# Designing an antibody Fv against a YhbY family protein

The target is a YhbY family RNA-binding protein from Erysipelothrix, or possibly one domain of it.

Target sequence: MLSNADKKKLRSIAHEEKAIVQIGKNGITDTVLESFENALLAHNLVKINLLKSAPVTTDDVAQVLVDQFSVDVISNVGRVLIVYRYNKEGRIII

Starting antibody Fv: VH: EVHLLESGGNLVQPGGSLRLSCAASGFLLGYAAMSWVRQAPGKGLEWVSGVSLDGGSTDYADAVKGRFTITRDNSKNTLYLQMNSLRAEDTAIYYCAKLIWLNGVVIINSWGQGTLVTVSS VL: DIQMTQSPSSLSASVGDRVTITCQASQDIGSNLAWYQQKPGKAPELRIYDADDLHTGVPSRFSGSGSGTDFTFTISSLQPEDIATYYCQQSLKSRLTFGPGTKVDIK

Predicted starting complex, target first:
């Protein structure tokens, strides 16, 4: 469980992160979720961008990612979601 | 809290049909990878069927393919297993299982209590 | 499908003994292996994932090791509550397969 201080630190780091997974008109698909897991393995802090065409909300996506990938939600603003998953061999250790 | 509750297990004759239900709570079933796993009396665990996260892909063990159908009703947060043309070797406790991704590995992190299916004349 | 085997099929040991169970996969599965404990009359419960990572709340006397095709599950000091059947499971492919199980009893 991340503290508020940890989340604030991660939001600062995320400002410079370019690891982005996009969700478009087809919503949360198996292909998108595979891309997301690959992004988490490569970059344990990931931004998710929902295109205007997406048939889901950032709240829907956040719930799925927390439930299925054990992530912490760092930021959920507008159409951008930022999530973190601890990995002892990851780039970002909190 | 994830909870899985199976129901619908019964005594049926060979060639009969049965539908199992798995009521889920604590998560959105419509975006969860789920499986049915069975265990014959005194035997080990055998994977039976699975459905992918978005429901776009289903798969079945060879022993049940063509006879069993996995479905889900997202409005009721319930997973089903329709079992047709039942055989004596289908006798088992059937478990509902929820899968998650943990650092690149897919595991079963929650099991139901199981429901007993007996196929006997 | 990936076939899994386990050794031994059963064992009896005294409280405090070190217990070792092995599992073999029919092909290289990397570290994609989980261990489940099933107590009599209960559903299985996850103990080890990714070959050597303890699931949350699992006592430190449990450990796992191995990669590729050969894996080991160890209980460093057997306790009475550890009476169960233990199953390995490959988690590389979506068509999950389980080992045949190892029954652990107290002598």
């Amino acid at each position: 469980m991340l503290s508020n201080a940890d989340k604030k630190k991660l939001r600062s780091i995320a400002h410079e992160e370019k690891a982005i997974v996009q969700i478009g008109k087809n919503g949360i698909t198996d292909t998108v979720l595979e891309s997301f897991e690959n992004a988490l393995l490569a970059h344990n802090l990931v931004k998710i961008n929902l295109l205007k065409s997406a048939p889901v909300t950032t709240d829907d996506v956040a719930q799925v990612l927390v439930d299925q990938f054990s992530v912490d939600v760092i930021s959920n603003v507008g159409r951008v979601l930022i999530v973190y998953r601890y990995n002892k061999e990851g780039r970002i250790i909190i | 809290e994830v909870h899985l509750l199976e129901s619908g297990g019964n005594l049926v004759q060979p060639g009969g049909s049965l539908r199992l239900s798995c009521a889920a709570s604590g998560f959105l079933l419509g975006y969860a990878a789920m499986s049915w796993v069975r265990q014959a009396p005194g035997k080990g665990l055998e994977w039976v069927s699975g459905v992918s996260l978005d429901g776009g892909s289903t798969d079945y063990a060879d022993a049940v393919k063509g006879r069993f159908t996995i479905t889900r009703d997202n409005s009721k947060n319930t997973l089903y297993l329709q079992m047709n043309s039942l055989r004596a070797e289908d006798t088992a406790i059937y478990y509902c299982a929820k899968l998650i991704w943990l650092n690149g590995v897919v595991i079963i992190n929650s099991w139901g209590q199981g429901t007993l299916v007996t196929v006997s004349s | 499908d990936i076939q899994m085997t386990q050794s031994p099929s059963s064992l009896s040991a005294s409280v405090g003994d070190r217990v070792t169970i092995t599992c073999q996969a029919s092909q290289d599965i990397g570290s994609n292996l989980a261990w489940y404990q099933q107590k009599p009359g209960k559903a299985p419960e996850l103990r080890i994932y990714d070959a050597d990572d303890l699931h949350t709340g699992v006592p430190s006397r449990f450990s796992g090791s191995g990669s590729g095709t050969d894996f080991t599950f160890t209980i460093s000091s057997l306790q009475p509550e550890d009476i169960a059947t233990y199953y390995c499971q490959q988690s590389l492919k979506s068509r999950l397969t389980f080992g045949p199980g190892t029954k652990v009893d107290i002598k």

The site includes the target's helical residues Asp30, Leu33, Glu37, Gln63, Val64, Asp67, Gln68 and Phe69, with Ile28, Thr29, Arg85 and Lys88 in loops. All structures and binding effects here are model predictions, so experiments might show something different.

Numbering runs sequentially along each chain. Binder residues are marked heavy or light; unmarked residues are the target's. Each step is compared with the reference, the best design so far, beginning with the starting Fv.

## 1. Heavy p.Tyr31Arg/p.Asn103Asp

Heavy Tyr31 rests against Ile28 and Val64, and heavy Asn103 hydrogen-bonds to Arg85. Would you agree that charged replacements make a better binder?

The prediction disagrees: binding is worse. No reliable pose emerges, but arginine may be a poor match for that hydrophobic patch.

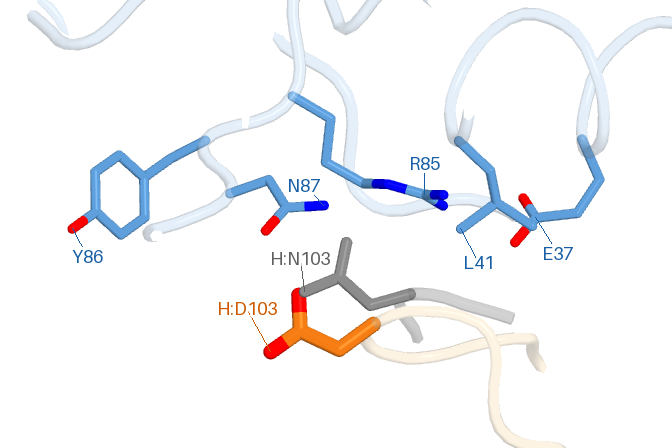
Heavy p.Asn103Asp is overlaid on the reference pose near Glu37 and Arg85, with the old side chain gray, the new one orange and target residues blue. Here and below, any dashes link polar atoms that lie close in one sampled model; some don't hold up in repeat predictions, and the text doesn't count them.

## 2. Heavy p.Gly26Ala/p.Gly56Asn/p.Lys98Ile/p.Ile100Val

Heavy Gly26 grazes Asp67, and heavy Gly56 grazes Asp30. Heavy Lys98 hydrogen-bonds to Asp67's backbone, while heavy Ile100 leans on Gln68. Is the variant stronger or weaker than the reference?

It is predicted to be far weaker and cannot be placed confidently. Isoleucine cannot supply lysine's side-chain hydrogen bond, which may contribute.

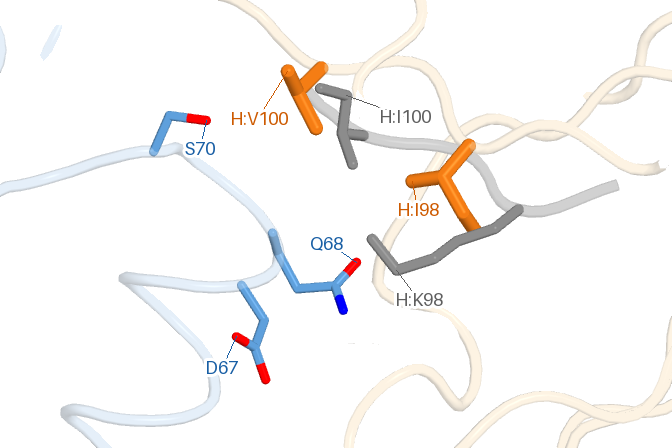
Heavy p.Lys98Ile/p.Ile100Val is shown with Asp67, Gln68 and Ser70.

## 3. Heavy p.Leu28Ile/p.Ser52Leu/p.Asn103Ser

Heavy Leu28 contacts Gln63, heavy Ser52 hydrogen-bonds to Asp30, and heavy Asn103 to Arg85. If asked to check, would you call this version a better binder?

No, it is a far poorer one in the model, with no dependable pose. Placing greasy leucine beside Asp30's carboxylate is one plausible cost.

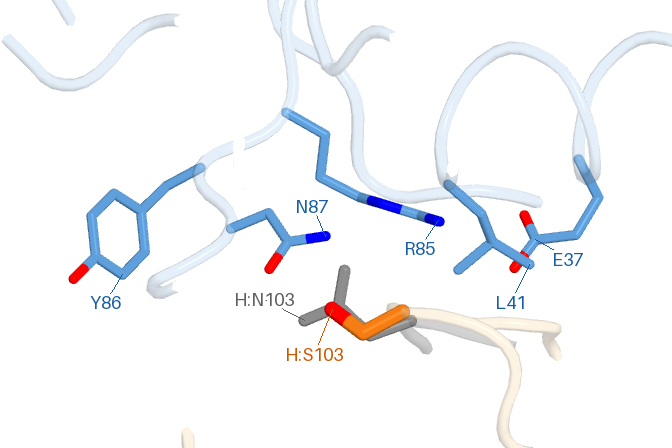
Heavy p.Asn103Ser is shown with Glu37, Arg85 and Asn87.

## 4. Heavy p.Ala33Pro/p.Ser52Glu/p.Ser57Leu

Heavy Ala33 brushes Gln68, heavy Ser52 hydrogen-bonds to Asp30, and heavy Ser57 just reaches that aspartate. What would you expect these substitutions to do to binding?

They probably weaken it, according to the model. The pose is uncertain, though glutamate could repel Asp30 and proline could strain its loop.

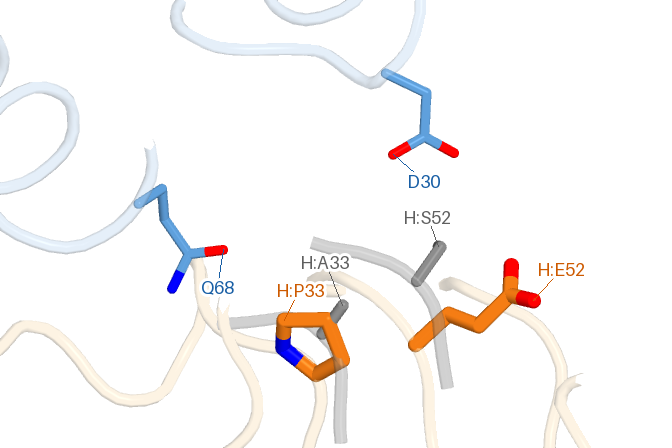
Heavy p.Ala33Pro/p.Ser52Glu is shown with Asp30 and Gln68.

## 5. Heavy p.Leu53Ile/p.Trp101Phe

Heavy Leu53 lies against Leu33 and Gln68, its backbone hydrogen-bonded to Asp30. Heavy Trp101 covers Glu37 and Phe69 and pairs backbones with Gln68. Suppose someone claims the variant binds better: do you agree?

The prediction agrees, and this becomes the reference. Heavy Ile53 keeps the old contacts and adds Phe69. Heavy Phe101 gives up packing against Glu37 but gains a backbone hydrogen bond to Arg85. Elsewhere, the heavy Ala33 backbone bonds to Gln68, and heavy Asn103 meets Asn87. The reshaped hydrophobic pair may fit more snugly around Phe69.

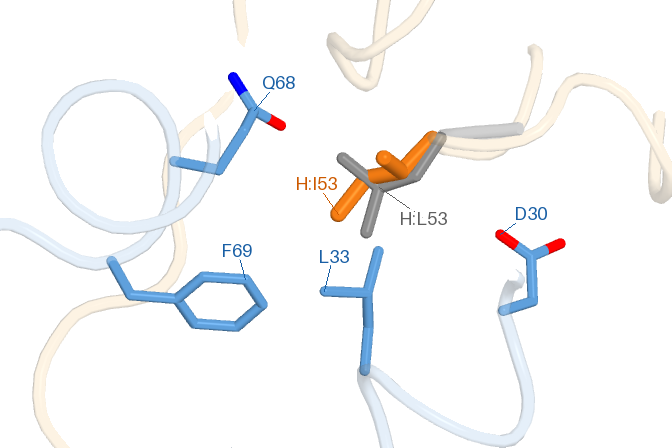
Heavy p.Leu53Ile is shown with Asp30, Leu33, Gln68 and Phe69.

## 6. Heavy p.Ala33Gln/p.Ser52Gly/p.Asn103Gly

Hydrogen bonds join the heavy Ala33 backbone to Gln68, heavy Ser52 to Asp30, and heavy Asn103 to Arg85; that asparagine also touches Asn87. Which describes the variant, stronger or weaker?

Stronger, the model says, so all three substitutions carry forward. The new residues make only glancing contact, but heavy Phe27 now meets Asp67, and heavy Ile53 trades Gln68 and Phe69 for Ile28 and Thr29. Heavy Asp54 leaves Thr29. These contacts do not readily explain the gain; perhaps the glycines let the loops settle differently.

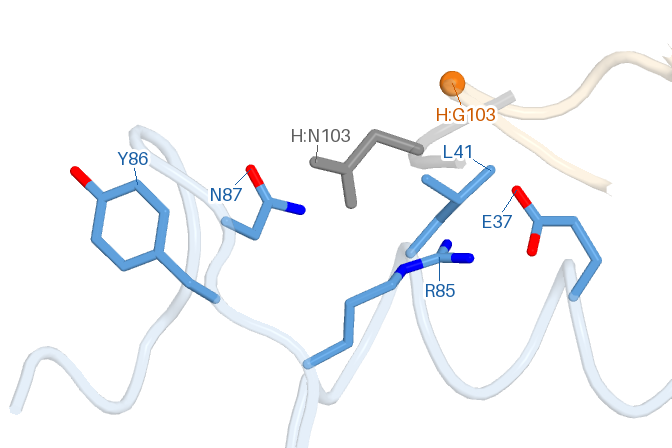
Heavy p.Asn103Gly is shown with Glu37, Leu41, Arg85 and Asn87.

## 7. Heavy p.Ala32Val/p.Gly52Lys/p.Ile53Leu/p.Gly104Leu

Heavy Ala32 skims Gln68, and heavy Gly52 skims Asp30. Heavy Ile53 nestles among Ile28, Thr29, Asp30 and Leu33, while the heavy Gly104 backbone hydrogen-bonds to Glu37. Can you tell whether this version beats the reference?

No is the model's verdict: binding is far poorer, with no trustworthy pose. Enlarging three small residues may crowd the interface.

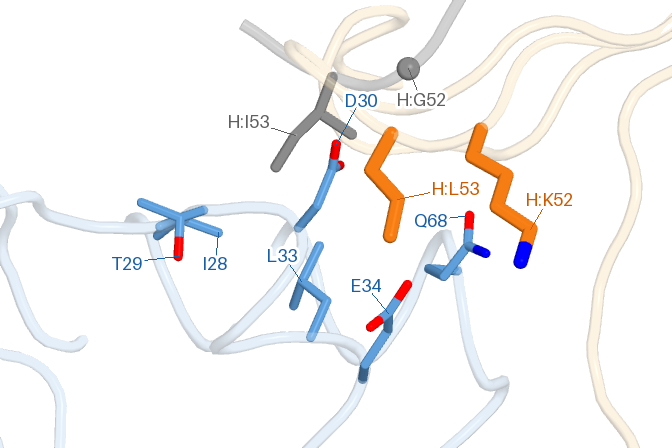
Heavy p.Gly52Lys/p.Ile53Leu is shown with Ile28, Thr29, Asp30 and Leu33.

## 8. Heavy p.Tyr31Ile/p.Ala32His/p.Gly52Lys/p.Phe101Glu

Heavy Tyr31 covers Ile28 and Val64, heavy Ala32 brushes Gln68, and heavy Gly52 brushes Asp30. Heavy Phe101 sits against Leu33, Glu37 and Phe69, with backbone bonds to Gln68 and Arg85. What, if anything, should happen to binding?

It is expected to weaken greatly. The pose is unresolved, but glutamate would plausibly sacrifice hydrophobic packing and repel Glu37.

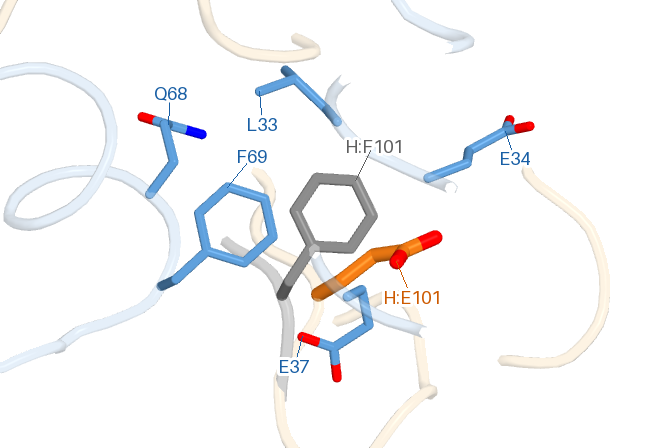
Heavy p.Phe101Glu is overlaid on the reference pose near Leu33, Glu37 and Phe69.

## 9. Heavy p.Tyr31Trp/p.Leu102Phe/p.Gly104Asp

Heavy Tyr31 contacts Ile28 and Val64. Glu37 lightly touches heavy Leu102 and hydrogen-bonds to the heavy Gly104 backbone. Would you accept the claim that this variant binds better?

The model rejects it, predicting far worse binding and no clear pose. The larger rings may not fit, and aspartate could repel Glu37.

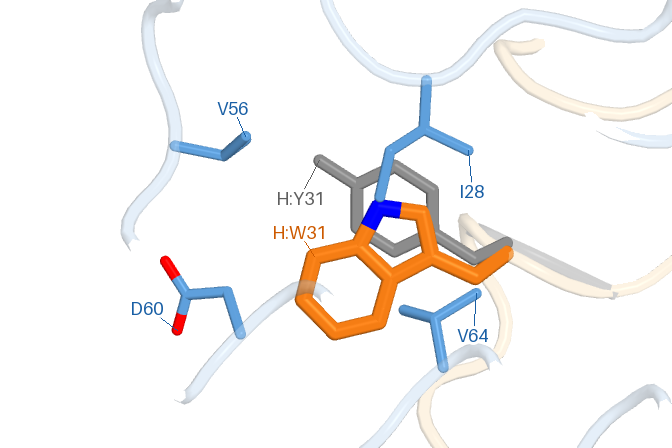
Heavy p.Tyr31Trp is overlaid on the reference pose near Ile28, Val56, Asp60 and Val64.

## 10. Heavy p.Tyr31Leu/p.Phe101Tyr

Heavy Tyr31 lies on Ile28 and Val64, and heavy Phe101 on Leu33, Glu37 and Phe69. Does changing both give a stronger binder or a weaker one?

A much weaker one is predicted, without a reliable pose. Leucine may cover its patch less well, or the added hydroxyl may be awkward to accommodate.

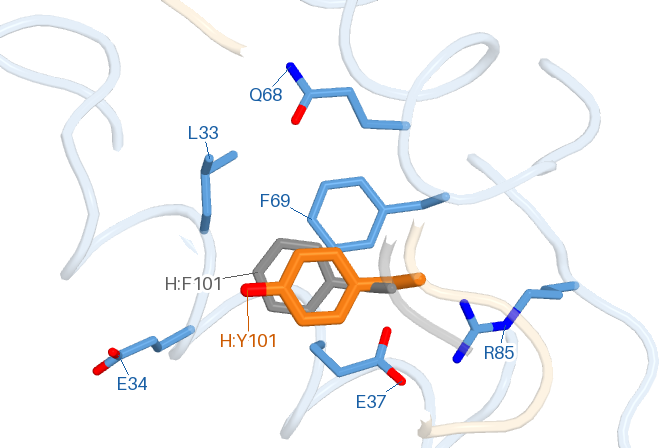
Heavy p.Phe101Tyr is shown with Leu33, Glu37, Phe69 and Arg85.

## 11. Heavy p.Asp54Glu/p.Leu99Phe

Heavy Asp54 has no consistent contact in this reference, while the heavy Leu99 backbone hydrogen-bonds to Gln68. If a colleague asks whether this version binds better, what do you say?

No, its computed binding is poorer. Heavy Glu54 stays unengaged, heavy Phe99 merely grazes Gln68, and heavy Ile53 loses its Ile28 contact and backbone bond to Asp30. The bulky ring may displace neighboring loops.

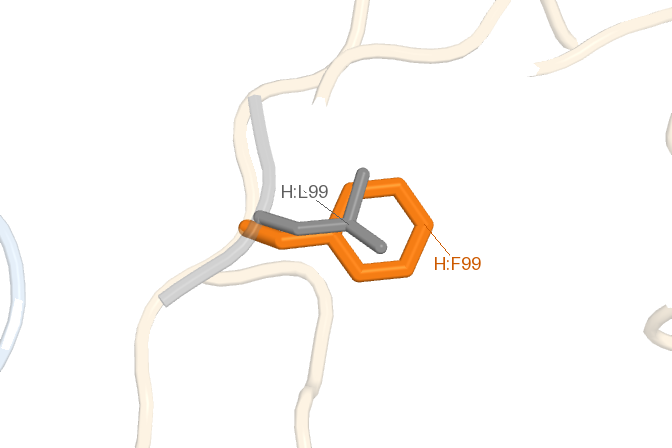
Heavy p.Leu99Phe is shown with no target residue close enough to draw.

## 12. Heavy p.Ala32Val/p.Phe101Tyr

Heavy Ala32 just reaches Gln68, and heavy Phe101 presses against Leu33, Glu37 and Phe69. How would you expect these small additions to affect binding?

They are predicted to weaken it sharply. Heavy Tyr101 retains the old contacts and adds packing against Gln68, while heavy Val32 skims Asp67 and Gln68. Heavy Leu28 gains Gln63, but heavy Lys98 loses a hydrogen bond to Gln68. The contacts do not explain so large a drop.

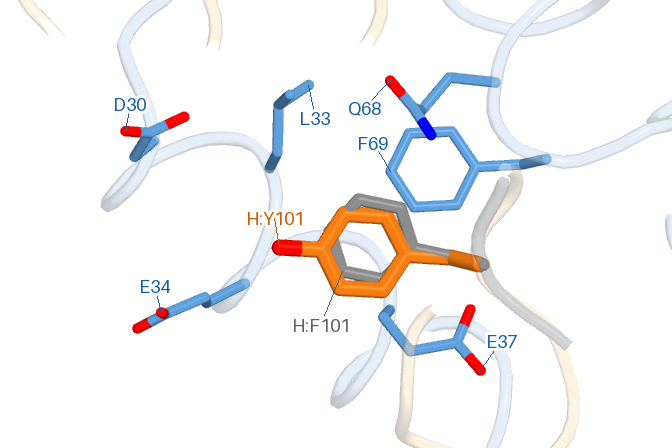
Heavy p.Phe101Tyr is shown with Leu33, Glu37, Gln68 and Phe69.

## 13. Heavy p.Leu29Phe/p.Gly55Glu/p.Ser57Asn/p.Ile108Leu

Heavy Ser57 brushes Asp30, and the other three residues have no lasting target contact. Do you agree or disagree that this variant improves on the reference?

The prediction agrees, and all four substitutions are kept. Heavy Asn57 hydrogen-bonds to Asp30, as heavy Gln33 now does, while the other new residues remain unengaged. Heavy Leu28 gains Gln63 and heavy Asp54 gains Thr29, though heavy Phe27 eases off Asp67. Asparagine's longer reach may help, but no variant isolates it.

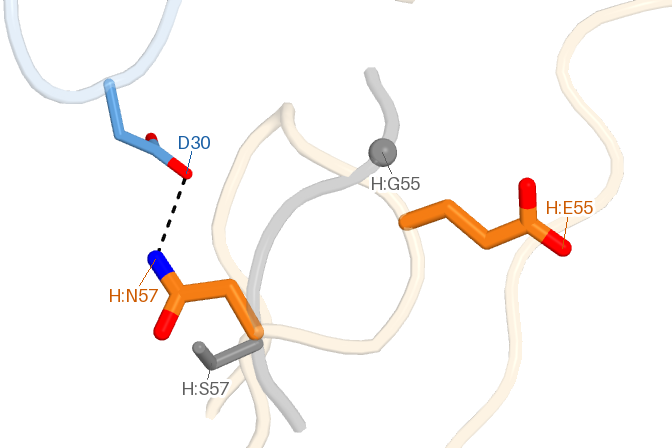
Heavy p.Gly55Glu/p.Ser57Asn is shown with Asp30.

## 14. Heavy p.Phe101Arg/p.Gly103Tyr

Heavy Phe101 contacts Leu33, Glu37 and Phe69, and the heavy Gly103 backbone now hydrogen-bonds to Glu37. Would you describe this variant as stronger or weaker?

It is far weaker in the model. Heavy Arg101 forms a salt bridge with Glu37 but loses Leu33 and Arg85. Heavy Tyr103 exchanges Glu37 for Arg85, Tyr86 and Asn87. Hydrogen bonds also vanish between heavy Gln33 and Asp30, and from heavy Lys98 and heavy Leu99 to Gln68. These losses likely outweigh the new contacts.

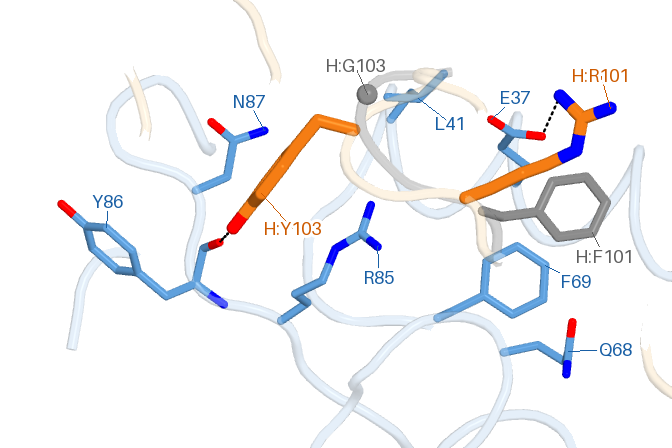
Heavy p.Phe101Arg/p.Gly103Tyr is shown with Glu37, Phe69, Arg85, Tyr86 and Asn87.

## 15. Heavy p.Asp54Glu and light p.Arg95Pro

Heavy Asp54 touches Thr29 and Asp30, making backbone-mediated hydrogen bonds with Asp30 despite their like charges. Light Arg95 has no regular target partner. On checking, would you find this version the better binder?

No, the two are predicted to be on par, so the reference stays. Heavy Glu54 reproduces the contacts and the charge, and light Pro95 remains unengaged, which probably explains the tie.

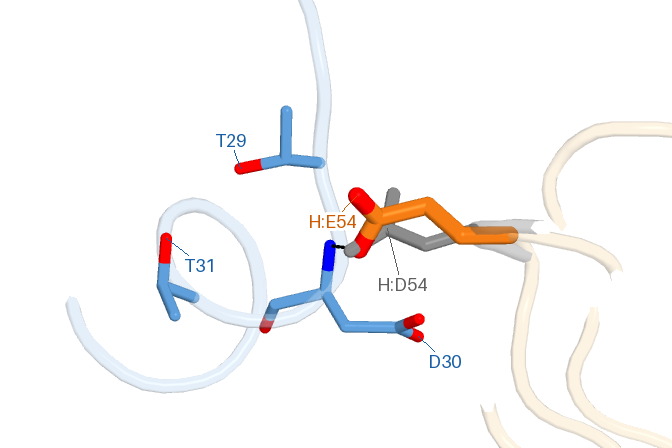
Heavy p.Asp54Glu is shown with Thr29, Asp30 and Thr31.

## 16. Heavy p.Asp54Glu and light p.Lys93Ser/p.Arg95Pro

Heavy Asp54 again starts against Thr29 and Asp30, and neither light residue holds the target. What change in binding, if any, do you expect?

Probably none, says the model, and the reference stands. Heavy Glu54 preserves the contacts, while light Ser93 and light Pro95 add none, suggesting these light positions matter little here.

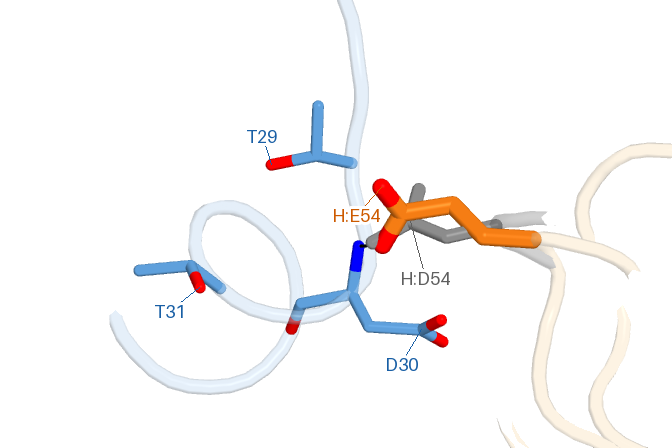
Heavy p.Asp54Glu appears beside Thr29, Asp30 and Thr31.

## 17. Heavy p.Phe27Lys/p.Leu99Ile

Heavy Phe27 grazes Asp67, and the heavy Leu99 backbone bonds to Gln68. Is it fair to claim that this variant binds better?

No, predicted binding is about equal, and neither substitution is kept. Heavy Ile99 retains the bond, while heavy Lys27 finds no stable partner. Heavy Lys98 swaps its Gln68 hydrogen bond for a salt bridge with Asp67, and heavy Phe101 loses Leu33. Gains and losses may cancel.

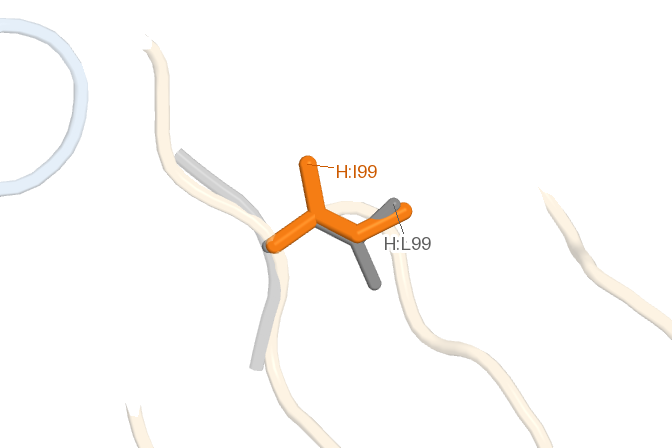
Heavy p.Leu99Ile is shown with no target residue near enough to include.

## 18. Heavy p.Gly52Ser/p.Ile53Leu/p.Leu99Ile/p.Gly104Leu

Heavy Gly52 skims Asp30, and heavy Ile53 contacts Ile28, Thr29, Asp30 and Leu33. Backbone bonds link heavy Leu99 to Gln68 and heavy Gly104 to Glu37. Is the result a stronger binder or a weaker one?

It is computed to be far weaker, with no convincing pose. The first two substitutions restore starting residues and the third appears tolerated in step 17, so suspicion falls on bulky heavy Leu104, without proof.

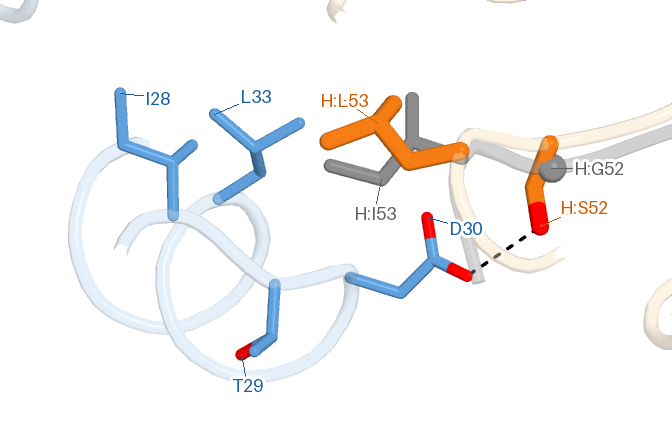
Heavy p.Gly52Ser/p.Ile53Leu is shown with Ile28, Thr29, Asp30 and Leu33.

## What the predictions favor

The best design is the step 13 variant, which also carries the substitutions from steps 5 and 6. Its predicted binding is far better than the starting Fv's, with moderate confidence in the interface.

Final design: VH: EVHLLESGGNLVQPGGSLRLSCAASGFLFGYAQMSWVRQAPGKGLEWVSGVGIDEGNTDYADAVKGRFTITRDNSKNTLYLQMNSLRAEDTAIYYCAKLIFLGGVVILNSWGQGTLVTVSS VL: DIQMTQSPSSLSASVGDRVTITCQASQDIGSNLAWYQQKPGKAPELRIYDADDLHTGVPSRFSGSGSGTDFTFTISSLQPEDIATYYCQQSLKSRLTFGPGTKVDIK

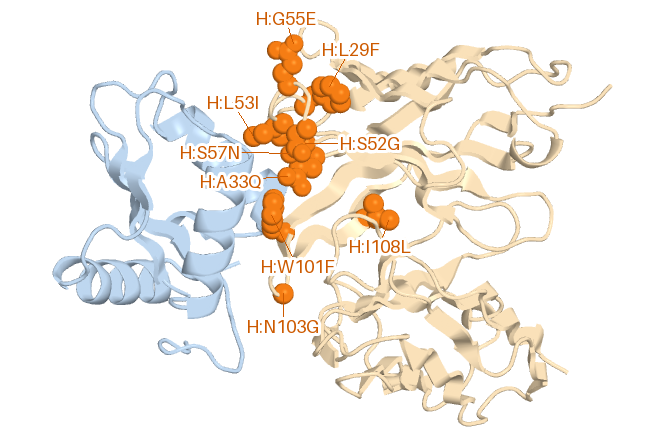
The final complex shows the target in pale blue and the binder in pale orange, with side chains that differ from the start as orange spheres.

The predictions favor closely fitted hydrophobic contacts: heavy Tyr31 over Ile28 and Val64, branched heavy Ile53 against Ile28 and Leu33, and the plain ring of heavy Phe101 against Leu33 and Phe69. Aliphatic heavy Leu28 and heavy Ile100 add packing against Gln63 and Gln68, respectively.

Around these, they favor polar partners: amides at heavy 33 and 57 for Asp30, heavy Lys98 for Asp67's backbone and Gln68, and light Asp52 and light Asp53 for salt bridges with Lys88. Glycines at heavy 103 and 104 present their backbones to Glu37. Either acidic residue appears acceptable at heavy 54, as does leucine or isoleucine at heavy 99.

They argue against replacing heavy Tyr31, putting charge or a hydroxyl at heavy 101, adding bulk or charge at heavy 52 or 104, and placing rings at heavy 99 or 103. Because every step combines substitutions, each of these preferences remains an inference.